# Nanobody swaps against Streptomyces PqqD

The target is PqqD, the pyrroloquinoline quinone biosynthesis peptide chaperone from Streptomyces.

Target sequence: MTATVWRPALPPGGLLRTDAARGQEVLLLPERVVVLHGSARRVLELCDGQHTVDDITTQLTQQHPGSARAEDIAHFLTRLHAQGCLQ

Starting nanobody, numbered sequentially along the chain: EVQLQASGGGFVQPGGSLRLSCAASGSIISIYDMGWFRQAPGKEREFVSAIESSSSSTSYYADSVKGRFTISRDNSKNTVYLQMNSLRAEDTATYYCAPVITFGRSYIVFYWGQGTQVTVSS

This is the structural model for those sequences.
Amino acid sequence: MTATVWRPALPPGGLLRTDAARGQEVLLLPERVVVLHGSARRVLELCDGQHTVDDITTQLTQQHPGSARAEDIAHFLTRLHAQGCLQ
Amino acid sequence: EVQLQASGGGFVQPGGSLRLSCAASGSIISIYDMGWFRQAPGKEREFVSAIESSSSSTSYYADSVKGRFTISRDNSKNTVYLQMNSLRAEDTATYYCAPVITFGRSYIVFYWGQGTQVTVSS
Repeated sequence: MTATVWRPALPPGGLLRTDAARGQEVLLLPERVVVLHGSARRVLELCDGQHTVDDITTQLTQQHPGSARAEDIAHFLTRLHAQGCLQ
Repeated sequence: EVQLQASGGGFVQPGGSLRLSCAASGSIISIYDMGWFRQAPGKEREFVSAIESSSSSTSYYADSVKGRFTISRDNSKNTVYLQMNSLRAEDTATYYCAPVITFGRSYIVFYWGQGTQVTVSS
């Protein structure tokens, strides 16, 4: 018996899109559109159900040193899950 | 959906001050980070300031307003404030508050409240 490690994924019907006409990155959800700024798109691109939170934070902090701390990214993911933006 | 009401806009001379308020229903400002954004006629909406929901209440500012604007919040009133000092003509815009989630200098915006007009006459 093992504990399941969380691997964040977009919820059903969730899609990442670039809206070039408005100059925005967005997460499309069935009943809302969430606008993404800075590194938010990059974080959500890793939320594919195949990466643990540790995987995501390690990859982002290695690729973009100083842009955000691992704790901040993990907290961000947890808050998105609580708001129904991730599963 | 959370209801947000921005208020406190008005007409002011250059160098003047205004204080905007953003009242939220429920406990929204204790859960979400909150941001202020503005949109001038013919321009895209831009980031102004944000304040984290955490007890540290870390605040972020666009370079164009840093040192002149101060964001704050009062969780007991479910209200976030934007104190705007040393106003300039280029600060003329409709100001919006929005629930956000921040991390570092990045953020996401969930939706927009109704805006309040700020007009700084030259």

All structures and binding effects here are computed predictions that only experiments could confirm.

## Step 1: serine 53 to asparagine

Does swapping serine 53 to asparagine in CDR2 make the starting nanobody a better or a worse binder?

Result: Neither; predicted binding stays comparable. Ser53 only grazes the target's Arg79, and Asn53 does the same, so the longer polar side chain appears to add little. The starting design remains the parent sequence, the best so far and the basis for the next swap.

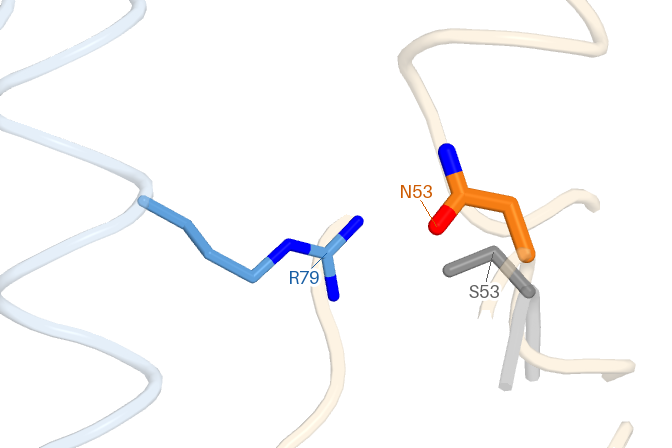
Serine 53 to asparagine near Arg79, with the old side chain gray, the new one orange and target residues blue. Throughout, dashed lines are the polar contacts of just the one model drawn; the text follows the consensus of the predictions, so the two can differ.

## Step 2: serine 106 to aspartate

Is the nanobody a worse binder than the parent sequence after swapping serine 106 to aspartate in CDR3?

Result: No, it is predicted to bind about the same. Both residues rest against the target's loop at Gly38 and Ser39 and hydrogen-bond to the Ser39 backbone. Asp106 adds a further hydrogen bond to Ser39, perhaps offset by the cost of pulling a charge away from water. Ser106 stays.

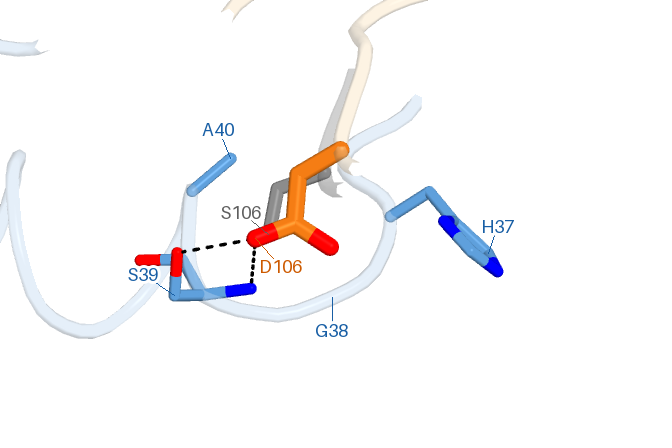
Serine 106 to aspartate beside the target's His37, Gly38, Ser39 and Ala40.

## Step 3: isoleucine 108 to leucine

Does swapping isoleucine 108 to leucine in CDR3 weaken or strengthen the grip on the target?

Result: It greatly weakens the predicted grip. Ile108 sits against a hydrophobic patch formed by the target's Val34, Leu36 and Phe76, while the leucine variant cannot be placed reliably. Leucine is the same size but branches farther from the backbone, so shape probably matters here. The swap is dropped.

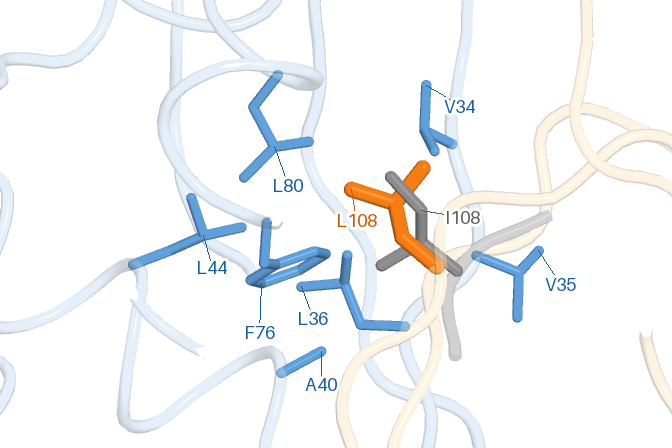
Isoleucine 108 to leucine among the target's Val34, Leu36, Phe76 and Leu80.

## Step 4: phenylalanine 110 to glutamate

True or false: swapping phenylalanine 110 to glutamate in CDR3 makes the nanobody a weaker binder.

Result: True, it is predicted to become far weaker. Phe110 lies against the target's Arg32, Val34, Gln83 and Cys85. The variant has no dependable bound model, but a charged carboxylate is plausibly a poor substitute for a ring covering nonpolar surface. Phe110 is retained.

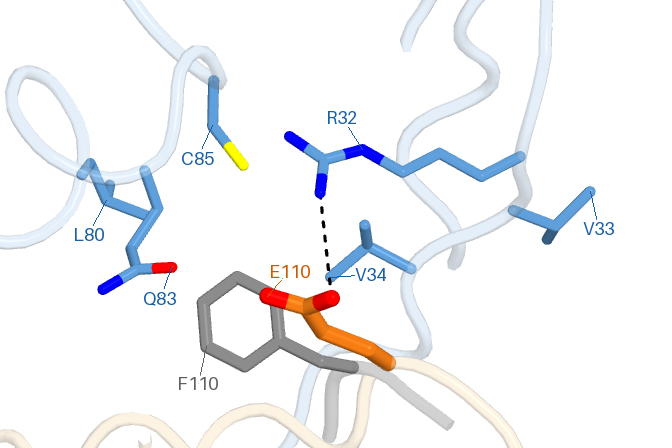
Phenylalanine 110 to glutamate near the target's Arg32, Val34, Gln83 and Cys85.

## Step 5: phenylalanine 103 to tyrosine

Does swapping phenylalanine 103 to tyrosine in CDR3 give a better or a worse binder?

Result: A worse binder, by prediction. Phe103 nestles among the target's helical residues Ala40, Val43, Asp72 and Phe76, and also meets Ser39. How the tyrosine variant binds is uncertain; its hydroxyl may lack room or a partner in this largely nonpolar site. The parent sequence is unchanged.

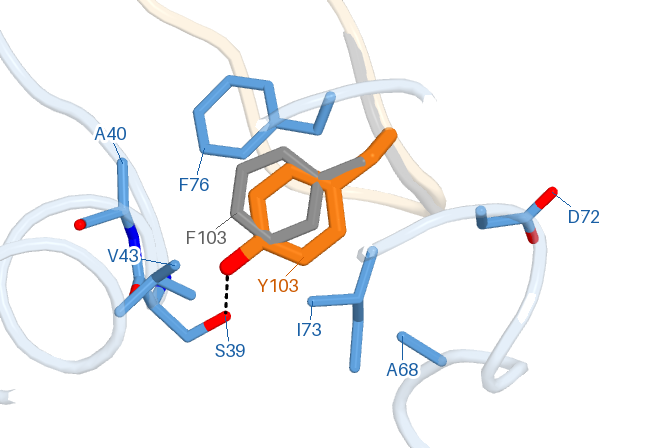
Phenylalanine 103 to tyrosine among the target's Ala40, Val43, Asp72 and Phe76.

## Step 6: serine 106 to histidine

Does the nanobody bind worse than the parent sequence after swapping serine 106 to histidine?

Result: Yes, it is predicted to bind far worse. Ser106 fits against the target's Gly38 and bonds to the Ser39 backbone, whereas the histidine variant yields no trustworthy arrangement. Since aspartate is tolerated, this spot may accept compact polar groups but not a ring. Ser106 stays.

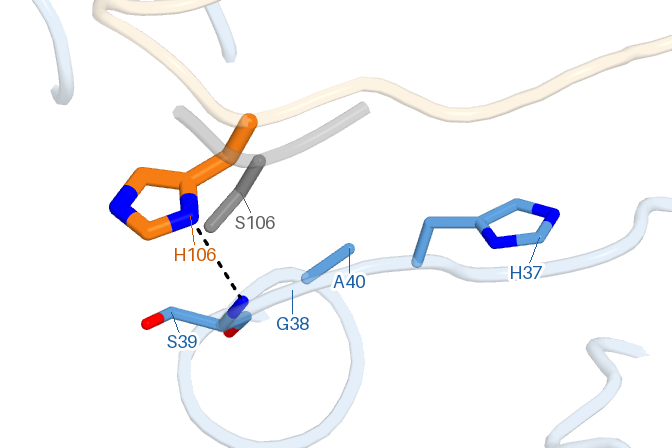
Serine 106 to histidine beside the target's His37, Gly38, Ser39 and Ala40.

## Step 7: threonine 102 to isoleucine

Does swapping threonine 102 to isoleucine in CDR3 loosen or tighten the hold on the target?

Result: It tightens the predicted hold. Thr102 has no lasting contact with the target, Ile102 merely brushes its Arg79, and the nanobody's Phe110 loses touch with Cys85. These contacts do not explain the gain; isoleucine may instead steady the CDR3 loop. This variant becomes the parent sequence.

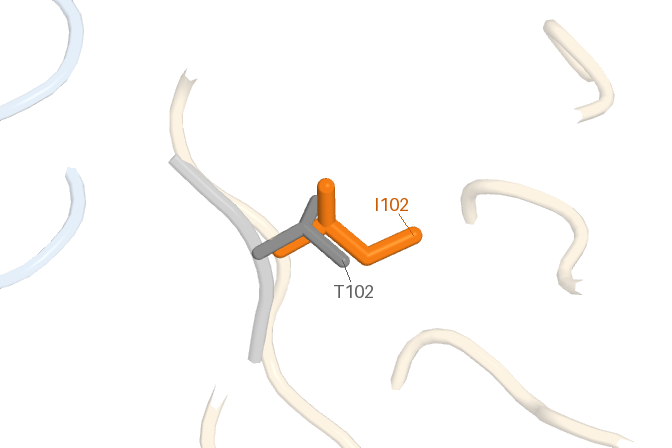
Threonine 102 to isoleucine, with no target residue close enough to be drawn.

## Step 8: isoleucine 108 to valine

True or false: swapping isoleucine 108 to valine makes the nanobody a weaker binder.

Result: False, it is predicted to become stronger. In the parent sequence, Ile108 meets the target's Val34, Leu36, Phe76 and Leu80; Val108 keeps all but Leu80. Valine shares isoleucine's branching next to the backbone, which leucine lacks, and its smaller size may ease a tight fit. The parent sequence now carries Ile102 and Val108.

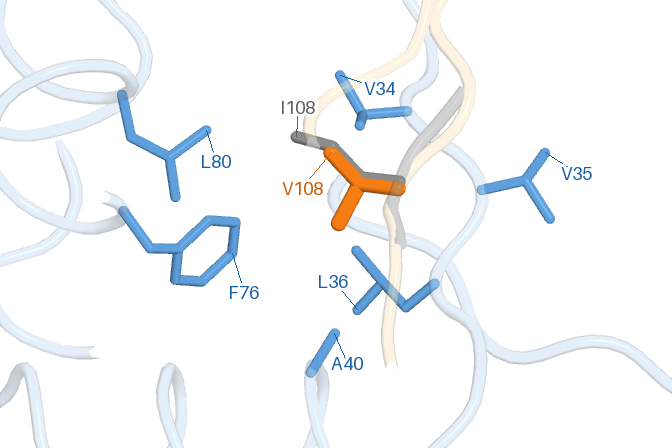
Isoleucine 108 to valine among the target's Val34, Leu36, Phe76 and Leu80.

## Step 9: valine 108 to phenylalanine

Is the nanobody a better or a worse binder after swapping valine 108 to phenylalanine?

Result: A much worse binder, according to the prediction. Val108 fits against the target's Val34, Leu36 and Phe76, but no convincing complex emerges with phenylalanine. Taken with the leucine result, this suggests a cramped site where being hydrophobic is not enough. Val108 is kept.

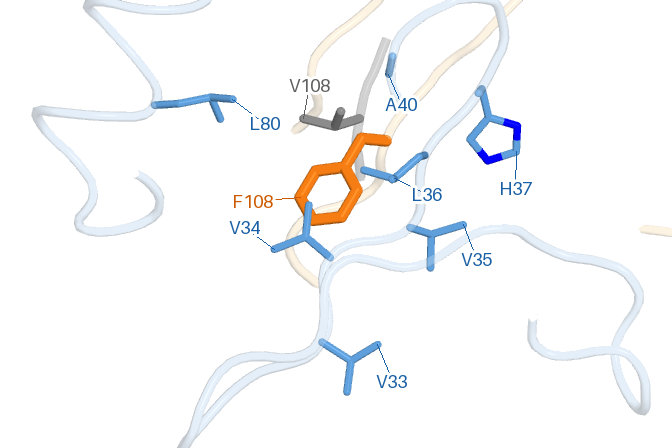
Valine 108 to phenylalanine, laid onto the earlier design's pose, near the target's Val34, Leu36, Ala40 and Leu80.

## Step 10: phenylalanine 103 to leucine

Does swapping phenylalanine 103 to leucine leave a worse binder than the parent sequence?

Result: Yes, it is predicted to bind worse. Leu103 keeps the target's Asp72 and Phe76 but trades Ala40 and Val43 for Ala68 and Ile73. The nanobody's Phe110 also gains contact with Gln83 and Cys85. Phenylalanine's flat, nonpolar ring seems to fill this site better than leucine or tyrosine, and it stays.

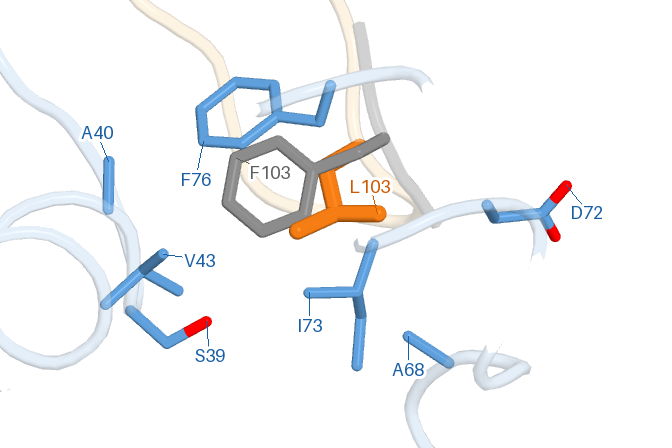
Phenylalanine 103 to leucine among the target's Ala40, Val43, Ala68, Asp72, Ile73 and Phe76.

## Step 11: glycine 104 to threonine

Does swapping glycine 104 to threonine in CDR3 weaken or strengthen the grip?

Result: It sharply weakens the predicted grip. Gly104 skims the target's Ser67, Ala68 and Asp72. Thr104 presses against Ser67 and Ala68, and the nanobody's Phe110 picks up Cys85, so the added contacts do not account for the loss. The loop may need a backbone bend that glycine adopts easily and threonine resists. Gly104 remains.

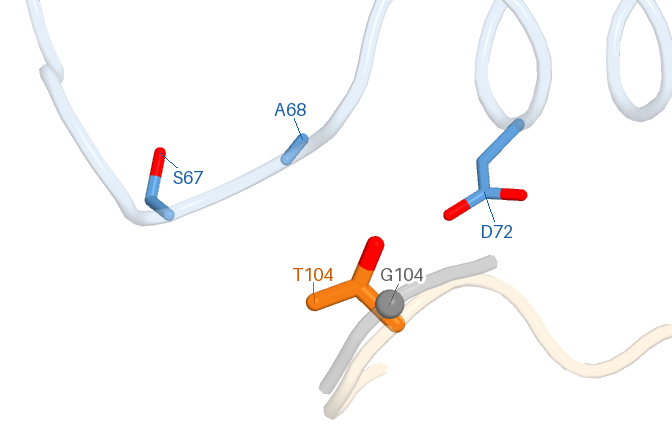
Glycine 104 to threonine beside the target's Ser67, Ala68 and Asp72.

## Step 12: valine 109 to tryptophan

True or false: swapping valine 109 to tryptophan in CDR3 weakens binding.

Result: True, predicted binding becomes far weaker. Both residues pair backbone to backbone with the target's strand at Val35, and Trp109 also leans on that residue. The nanobody's Ile101 gains Leu80 and its Phe110 gains Cys85, but its Ser53 and Ile31 backbone lose their hydrogen bonds to the target's Arg79. The bulky ring may shift the whole nanobody. The swap is dropped.

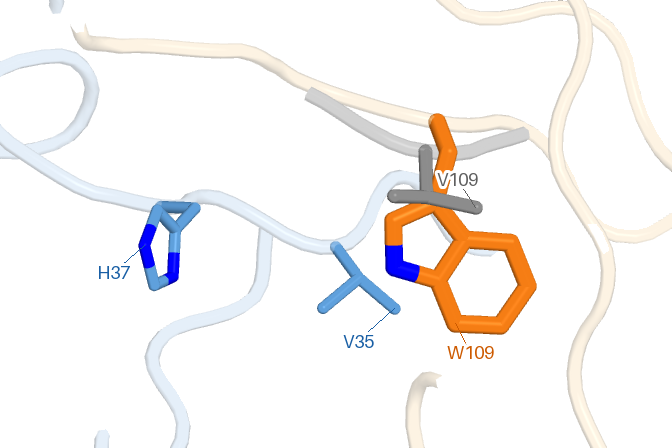
Valine 109 to tryptophan beside the target's Val35 and His37.

## Step 13: isoleucine 102 to asparagine

Does swapping isoleucine 102 to asparagine produce a better or a worse binder?

Result: A far worse binder, by prediction. Ile102's light touch on the target's Arg79 disappears, and Asn102 forms no persistent contact. The nanobody's Phe103 gains Ser39, while its Phe110 trades Arg32 for Gln83. With isoleucine ahead of both threonine and asparagine, a branched hydrophobic residue may help shape the loop. Ile102 stays.

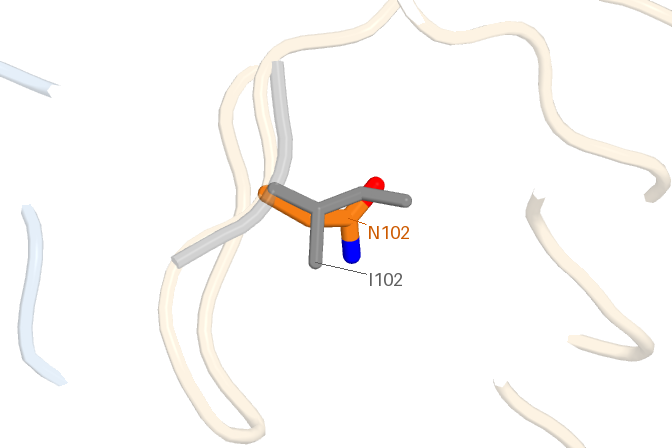
Isoleucine 102 to asparagine, with no target residue near enough to be drawn.

## Step 14: valine 109 to serine

Is binding worse than in the parent sequence after swapping valine 109 to serine?

Result: Yes, it is predicted to be much worse. Val109 hydrogen-bonds through its backbone to the target's Val35, and the serine variant's placement is unresolved. Serine has the same backbone groups, but valine favors an extended strand, which may support the pairing without tryptophan's bulk. Val109 is retained.

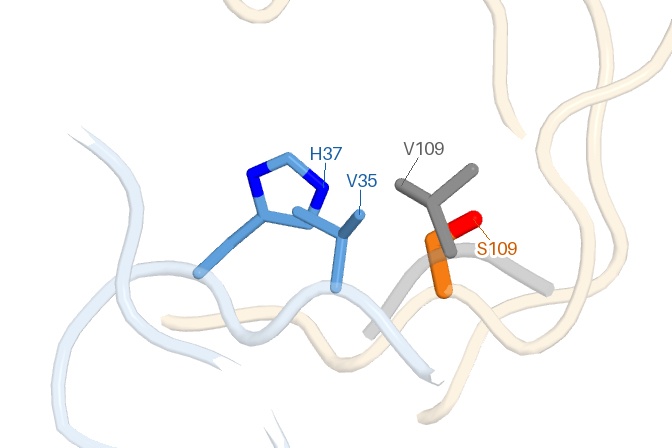
Valine 109 to serine beside the target's Val35 and His37.

## Step 15: tyrosine 107 to tryptophan

Does swapping tyrosine 107 to tryptophan in CDR3 loosen or tighten the grip?

Result: It loosens the predicted grip. Both residues lie against the target's His37 and pair with its backbone, but Tyr107 makes an additional hydrogen bond to His37 that Trp107 lacks. Losing that bond is a likely cause. Tyr107 stays.

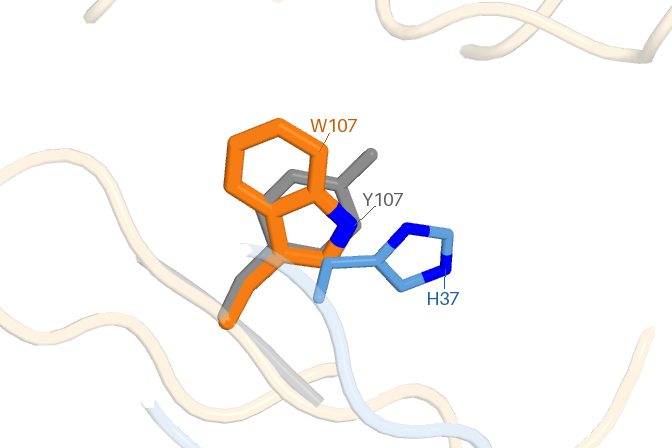
Tyrosine 107 to tryptophan beside the target's His37.

## Step 16: phenylalanine 110 to glutamate

True or false: with Ile102 and Val108 in place, swapping phenylalanine 110 to glutamate makes the nanobody a weaker binder.

Result: True, it is again predicted to be far weaker. Glu110 keeps Phe110's contacts with the target's Arg32 and Val34 and adds a salt bridge to Arg32. The nanobody's Ile101 gains Leu80 and Gln83, but hydrogen bonds vanish from its Ile31 backbone to Arg79 and its Tyr32 to Gln83. The salt bridge apparently cannot make up for these bonds and the missing ring. Phe110 stays.

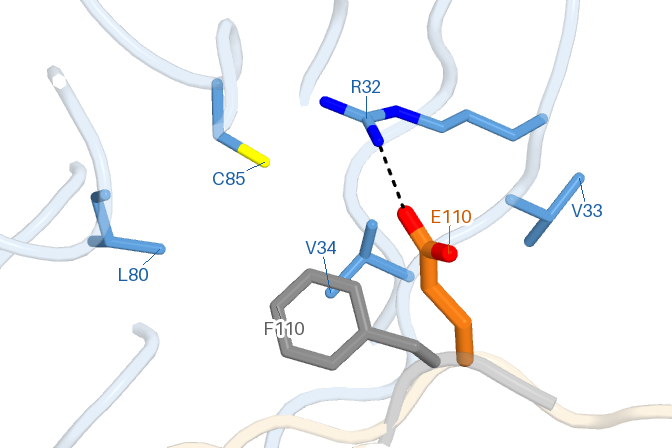
Phenylalanine 110 to glutamate near the target's Arg32, Val34, Leu80 and Cys85.

## The best design overall

The best design combines threonine 102 to isoleucine with isoleucine 108 to valine. It is predicted to bind far better than the starting nanobody, and its interface is modelled with confidence.

Final sequence: EVQLQASGGGFVQPGGSLRLSCAASGSIISIYDMGWFRQAPGKEREFVSAIESSSSSTSYYADSVKGRFTISRDNSKNTVYLQMNSLRAEDTATYYCAPVIIFGRSYVVFYWGQGTQVTVSS

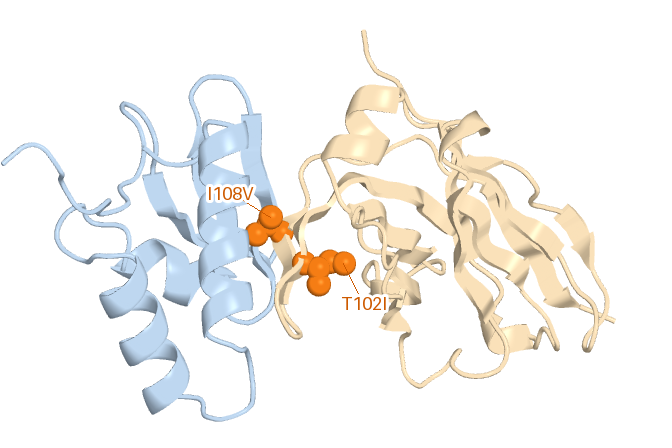
The final complex, with the target pale blue, the nanobody pale orange and the side chains that differ from the start as orange spheres.

## What this target wants from a binder

The predictions favor a CDR3 that pairs with the target's strand through the backbones of Tyr107 and Val109, with tyrosine also bonding to the target's His37. Nonpolar side chains fill the neighboring sites: phenylalanine at 103 against Ala40, Val43 and Phe76, compact valine at 108 against Val34, Leu36 and Phe76, and phenylalanine at 110 against Arg32 and Val34. They also favor isoleucine at 102, glycine at 104, and serine or aspartate at 106.

In the modelled complex, the target's Arg79 is a polar anchor, held by the nanobody's Ile31 backbone, Ser53 and a salt bridge from Asp33. The nanobody's Tyr32 bonds to Gln83, and its Ile101 rests on Phe76 and Arg79. Of these nanobody positions, only 53 is varied here.

The predictions disfavor added bulk at 104, 108 and 109, histidine at 106, tryptophan at 107, leucine at 103 or 108, and polar replacements for the nonpolar residues at 102, 103, 109 and 110. On this target, a close fit appears to matter more than extra contacts.